# Side-chain changes in a minibinder against a DUF3850 protein

The target is a DUF3850 domain-containing protein from an unclassified Chloroflexota bacterium.

Target sequence: METEIYESDPFTAKKQNLLARFTSDYRFQKGDELYIHQGEGRPLKVRLIDVRVHLQDGGRLTRELLALKV

Starting minibinder: GNMYERLKDRIRFDPDTIEYGILQLLRKGRYSVAEIKRIVEDAFRERARDNGIPDSDIAPALRDFLRLIFDDDDNILPSVEERLRKLARASQ

Predicted starting complex, target first:
């Protein structure tokens, strides 16, 4: 499933910066904590606050994850 | 009796997420607790309206939600303050 992770405003839930884009069948849930590795150095730690699934034309599923830097 | 509990799945205004937001505002150091409370109130109303909650239900739901975080004198509840301290230490 095509997946995007966005930094999100915790109050309004509006999408902000795109943090990652990838394809995976992993079942993400609200409250999951992820470490996003962006090369050498300390990974970016985020907590998921929302999982949005979109049913696209032709039955393809895509997914947006809203996250807070923690 | 709790209107927020009845409507929470429709409003999608999670107190745990809001506590993270409050911590972010406190770390900036430019906000009083009263200003933070107003930010929370305005966001709650907008999220409730966006999810089709009638205005007559929004006010009691907001009142019930605010009691999870703030006391009657615009102070953050001691239990919430302790959670915020733990979150602040964990994010260092």
């Amino acid at each position: 499933m095509e997946t995007e992770i966005y930094e999100s405003d915790p109050f309004t839930a509006k999408k902000q910066n795109l943090l990652a884009r990838f394809t995976s069948d992993y079942r993400f849930q609200k409250g999951d904590e992820l470490y996003i590795h962006q090369g050498e150095g300390r990974p970016l730690k985020v907590r998921l606050i929302d999982v949005r699934v979109h049913l696209q034309d032709g039955g393809r599923l895509t997914r947006e994850l809203l996250a807070l830097k923690v | 009796g709790n209107m927020y509990e009845r409507l929470k799945d429709r409003i999608r205004f999670d107190p745990d997420t809001i506590e993270y937001g409050i911590l972010q505002l406190l770390r900036k150091g430019r906000y009083s607790v009263a200003e933070i409370k107003r930010i929370v109130e305005d966001a709650f109303r907008e999220r409730a309206r966006d999810n089709g909650i009638p205005d007559s239900d929004i006010a009691p739901a907001l009142r019930d939600f605010l009691r999870l975080i703030f006391d009657d004198d615009d102070n953050i509840l001691p239990s919430v303050e302790e959670r915020l301290r733990k979150l602040a230490r964990a994010s260092q």

All structures and binding effects described here are computed predictions, not experimental measurements.

## 1. A43G and E46F

Together, A43G and E46F in the binder's third helix are predicted to improve binding. Ala43 rested against Phe11 in a target loop, whereas glycine only grazes Phe11 and Thr12. Glu46 had no lasting contact, but phenylalanine lies against the target's Thr12 and Lys14.

Elsewhere, binder Phe13 meets Phe11, and binder Gln24 hydrogen-bonds to the target's Lys69 backbone. Binder Arg47 trades its hydrogen bond to the Phe11 backbone for contact with Thr12. Glycine may let the loop settle closer while the new ring covers it, though their effects cannot be separated. This variant becomes the working design.

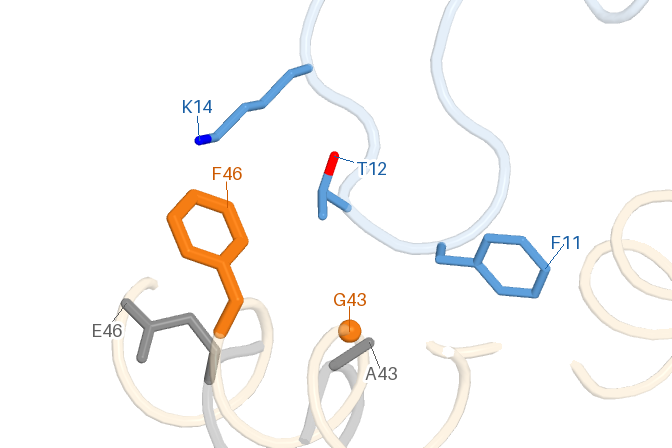
A43G and E46F beside target Phe11, Thr12 and Lys14, with old side chains gray, new ones orange and target residues blue. Throughout, dashed lines are the polar contacts of just the one model drawn; the text counts only contacts that most of the models share.

## 2. R30K

R30K leaves predicted binding about the same. This binder loop position keeps its positive charge, and neither side chain engages the target. Arg30 stays.

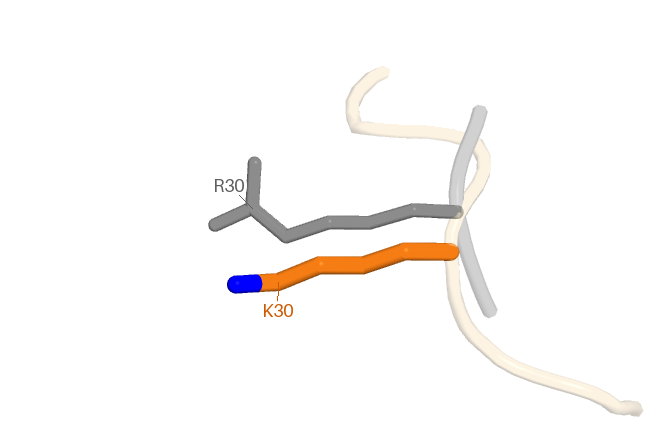
R30K, with no target residue close enough to draw.

## 3. F13Y and D14S

The loop changes F13Y and D14S are expected to hurt. Tyrosine keeps the contact with target Phe11, but serine offers target Lys30 only a hydrogen bond where aspartate formed a salt bridge. Losing that charge pairing is a plausible cause, although the tyrosine hydroxyl could also contribute. Both changes are dropped.

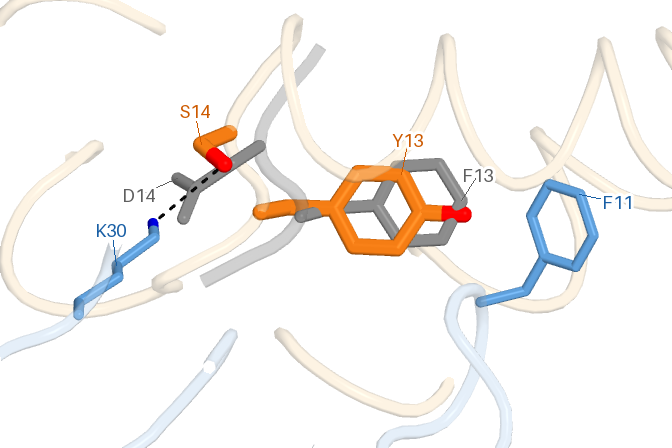
F13Y and D14S with target Phe11 and Lys30.

## 4. P15V and Y20W

P15V and Y20W, both in the second helix, are predicted to stabilize the complex. Position 15 has no regular target contact as proline or valine. Trp20 lies where tyrosine did, against the target's strand residues Arg47 and Leu68 and the neighboring Val70.

The larger ring may cover more of these hydrophobic side chains and the arginine's aliphatic stem, but an indirect effect of valine remains possible. Both changes join the working design.

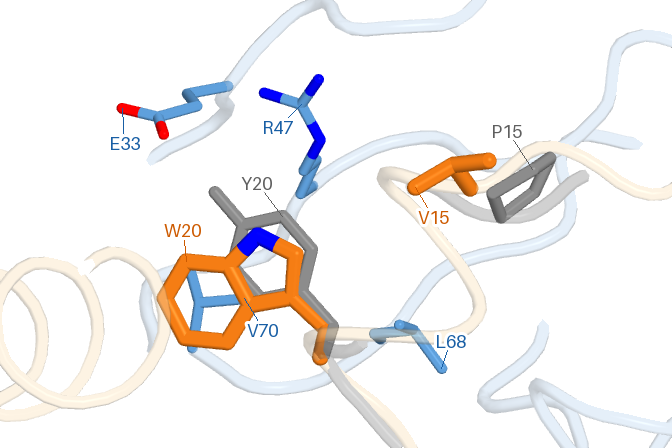
P15V and Y20W, with target Glu33, Arg47, Leu68 and Val70.

## 5. S79K

S79K makes no appreciable difference to predicted binding. Neither residue at this site in the fifth helix holds a contact with the target, so the added charge has no evident partner there. Serine is retained.

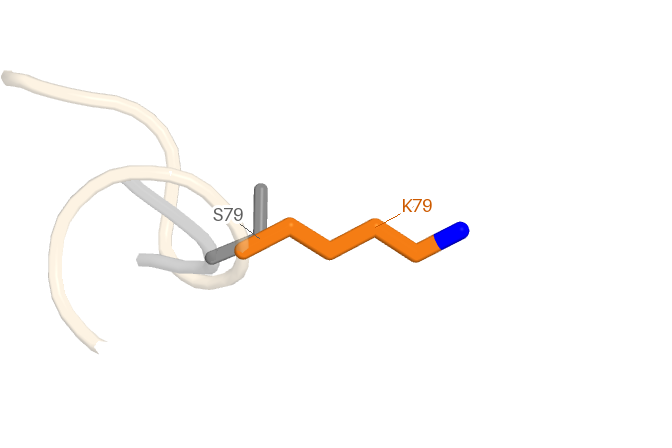
S79K, with no target residue within drawing range.

## 6. L87K

L87K brings a predicted gain. It replaces a hydrophobic residue in the fifth helix with a charged one, yet neither touches the target consistently, so the contacts do not explain the result. Lys87 is carried forward.

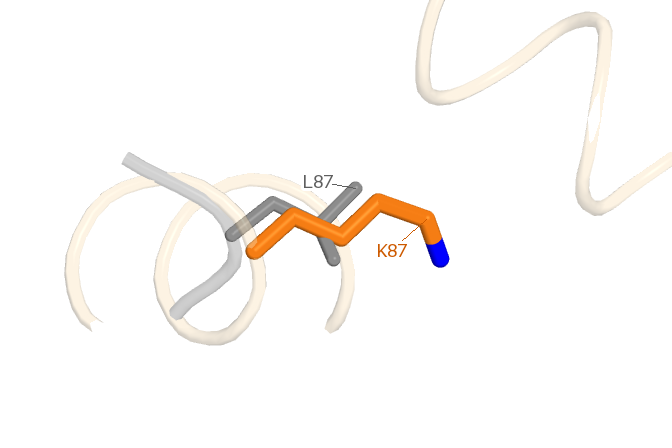
L87K, without any nearby target residue to show.

## 7. D14N and W20Q

Combining D14N with W20Q is predicted to destabilize the complex severely. No reliable binding arrangement emerges, so the new contacts are unknown. Asparagine removes the charge that paired with target Lys30, and glutamine replaces the broad ring over target Arg47, Leu68 and Val70 with a smaller, polar group. Either loss could be responsible, and the working design is unchanged.

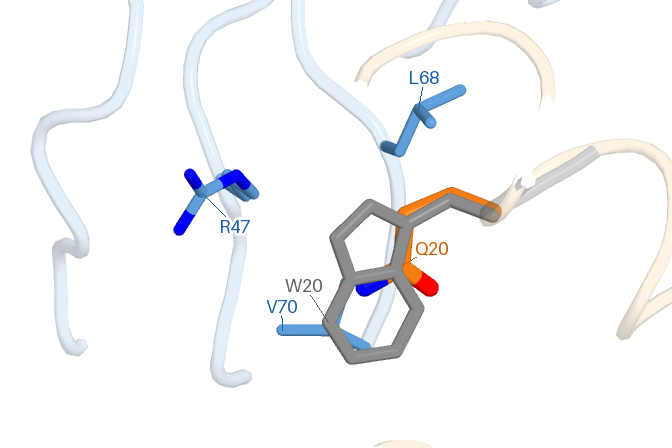
W20Q laid onto the earlier design's pose, with target Arg47, Leu68 and Val70.

## 8. R12E and I22R

R12E and I22R produce a large predicted loss, and the binder cannot be placed with confidence. Its loop residue Arg12 formed a salt bridge with target Asp50, which glutamate would tend to repel. Ile22, in the second helix, only brushed target Phe11, and arginine would bring a long, charged side chain toward that hydrophobic ring. Both explanations are plausible, and neither change is kept.

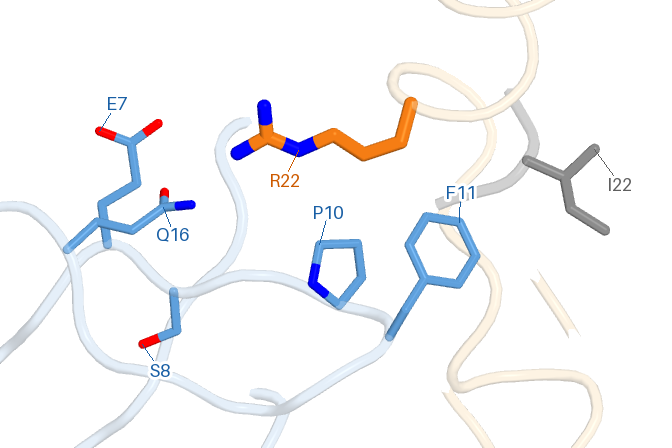
I22R overlaid on the earlier design's pose, with target Glu7, Ser8, Pro10, Phe11 and Gln16.

## 9. R30K and R45I

Pairing R30K with R45I is predicted to be roughly neutral. Binder position 30 again makes no lasting contact, and position 45 in the third helix makes none as either arginine or isoleucine. That may be why removing its charge matters little. Both arginines remain.

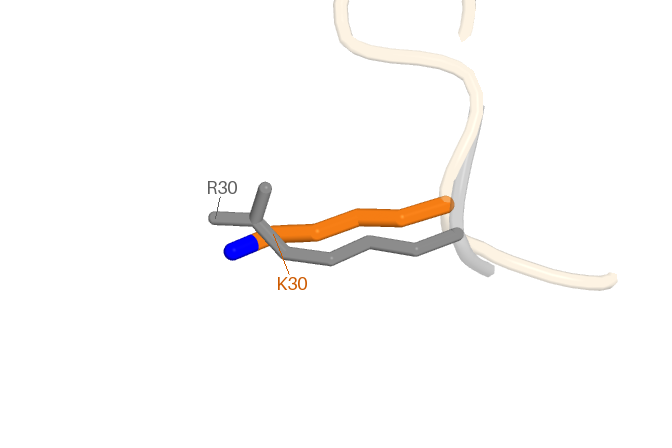
R30K, again with no target residue near enough to appear.

## 10. T17V and S91Y

T17V and S91Y are predicted to impair binding. Valine, similar in shape to threonine but lacking its hydroxyl, still sits against target Pro10 and Ile49. Near the binder's C-terminus, Tyr91 keeps serine's contact with target Val70 and adds a hydrogen bond to the Lys69 backbone.

However, the salt bridge from binder Asp16 to target Arg47 disappears, which may outweigh the new bond. Checking only the changed residues would miss this cost. The variant is set aside.

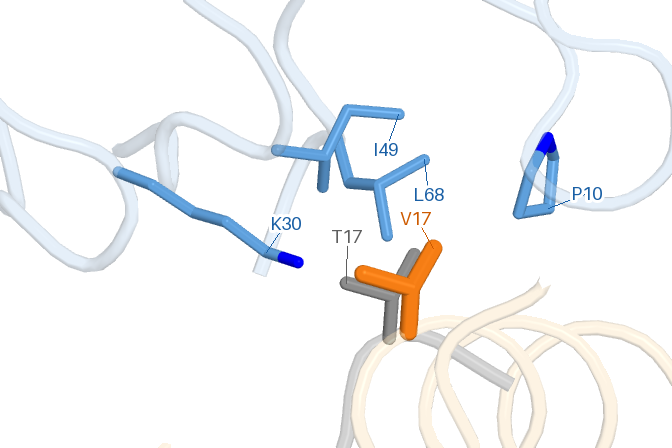
T17V with target Pro10, Lys30, Ile49 and Leu68.

## 11. R67K

With R67K, predicted binding is essentially unchanged. The change preserves the charge at a fourth-helix position where neither residue engages the target. The working design keeps Arg67.

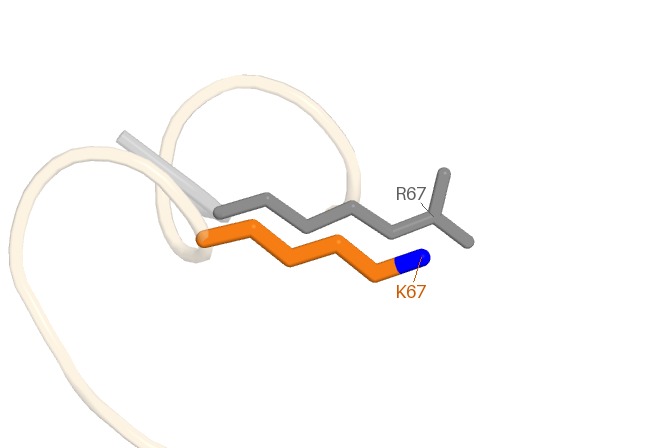
R67K, with no target residue close enough to include.

## 12. G43A and F46E

G43A and F46E restore the starting residues and are predicted to destabilize the complex. Ala43 again rests on target Phe11, while Glu46 only skims the Thr12 and Lys14 side chains that phenylalanine covered. Binder Arg47 regains its hydrogen bond to the Phe11 backbone but loses contact with target Ala13, and binder Phe13 loses contact with Phe11.

This mirrors variant 1 and suggests that covering the loop is worth more than that hydrogen bond. Gly43 and Phe46 stay, still supported only as a pair.

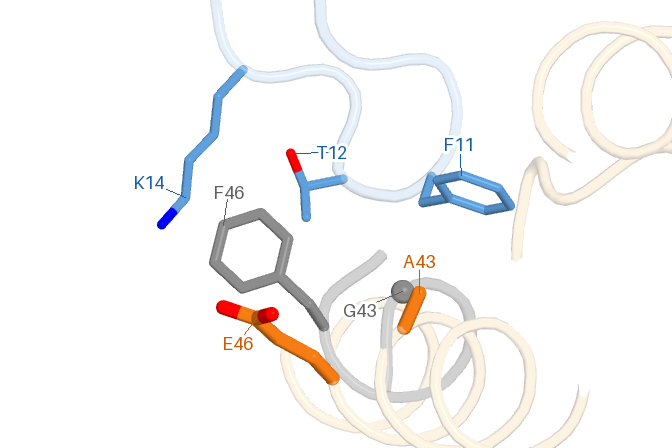
G43A and F46E beside target Phe11, Thr12 and Lys14.

## 13. R12V and I39V

A predicted loss follows from R12V and I39V. Val12 has no lasting target contact, so the salt bridge to Asp50 is gone. Val39, in the third helix, still meets target Phe11 with a side chain one carbon smaller. The missing charge pair fits variant 8, though a looser fit around Phe11 could also matter. Neither change is adopted.

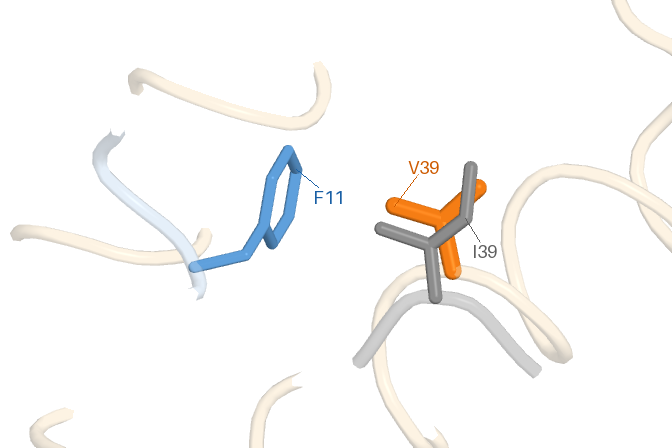
I39V next to target Phe11.

## 14. L25W

L25W alone is expected to hurt. Both leucine and tryptophan reach target Phe11 from the second helix. Since binder Phe13, Ile18, Ile39 and Val40 also surround that ring, the bulky, rigid tryptophan probably fits the remaining space less well. Leu25 is retained.

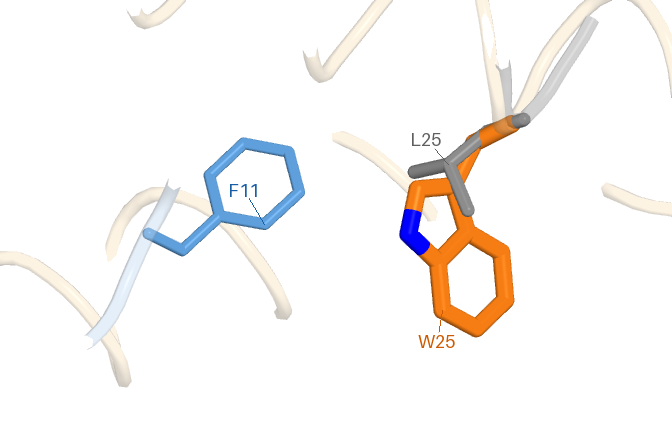
L25W next to target Phe11.

## 15. W20Y and R47N

W20Y with R47N is predicted to impair binding. Tyr20 touches the same target residues as tryptophan, namely Arg47, Leu68 and Val70, with a smaller ring. At binder position 47, asparagine hydrogen-bonds to the target's Phe11 backbone in place of arginine's contacts with Thr12 and Ala13.

Binder Phe13 also leaves Phe11, and the backbone of binder Ala90 loses its hydrogen bond to target Lys45. Reduced coverage may explain the result, but neither change can be singled out. The working design stands.

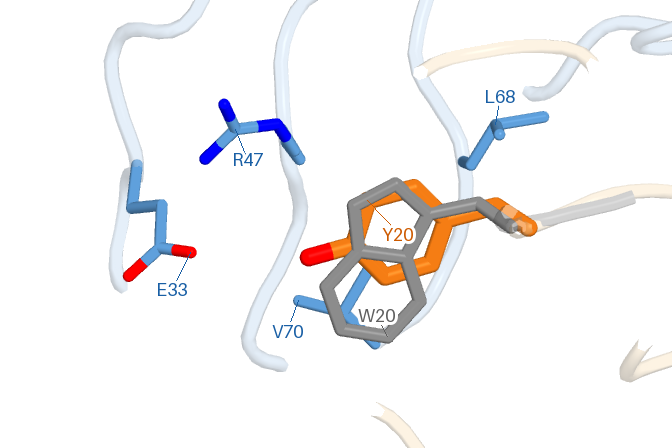
W20Y with target Glu33, Arg47, Leu68 and Val70.

## 16. D16A and G43W

D16A and G43W are predicted to impair binding sharply, leaving no dependable model of the complex. Alanine cannot make Asp16's salt bridge from the second helix to target Arg47. Tryptophan adds great bulk where even glycine grazed target Phe11 and Thr12, so crowding is also a plausible cause. Both are discarded.

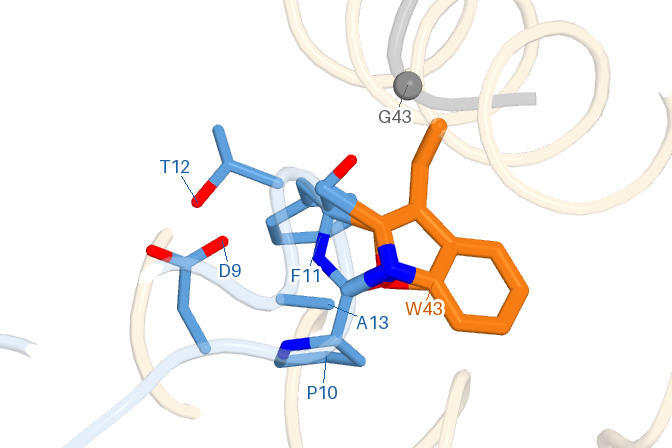
G43W with target Asp9, Pro10, Phe11, Thr12 and Ala13.

## What the predictions favor

The best design comes from variant 6 and carries P15V, Y20W, A43G, E46F and L87K. It is predicted to bind far better than the starting design, with a confidently modelled interface.

Final minibinder: GNMYERLKDRIRFDVDTIEWGILQLLRKGRYSVAEIKRIVEDGFRFRARDNGIPDSDIAPALRDFLRLIFDDDDNILPSVEERLRKKARASQ

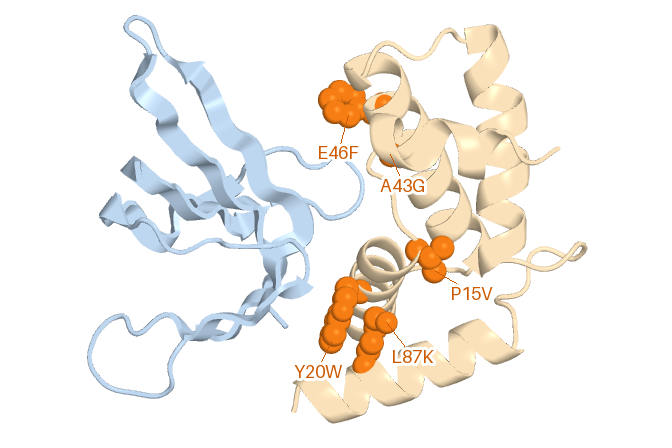
The final complex, with the target pale blue, the binder pale orange and side chains that differ from the start as orange spheres.

The predictions favor a close hydrophobic fit around the target's Phe11, supplied by binder Phe13, Ile18, Leu25, Ile39 and Val40. Along the same target loop, they favor glycine at binder position 43 paired with an aromatic ring at 46, and the long side chain of binder Arg47 against Thr12 and Ala13.

On the target's Arg47, Leu68 and Val70, a broad aromatic residue at binder position 20 appears to suit best, although tryptophan's contribution is never isolated. Binder Thr17 meets target Pro10 and Ile49, while Gln24, Ala90 and Ser91 add contacts to target Lys69, Lys45 and Val70, respectively.

Complementary charges also appear worth preserving: binder Arg12 with target Asp50, binder Asp14 with target Lys30, and binder Asp16 with target Arg47. Every variant that removes one of these pairs shows a predicted loss, though always with more than one change in play.

The predictions argue against tryptophan at binder position 25 and, less directly, against bulk at 43, positive charge at 22 or a smaller polar residue at 20. The changes tried at 30, 45, 67 and 79 have little effect, while Lys87 is favored for reasons the contacts do not reveal.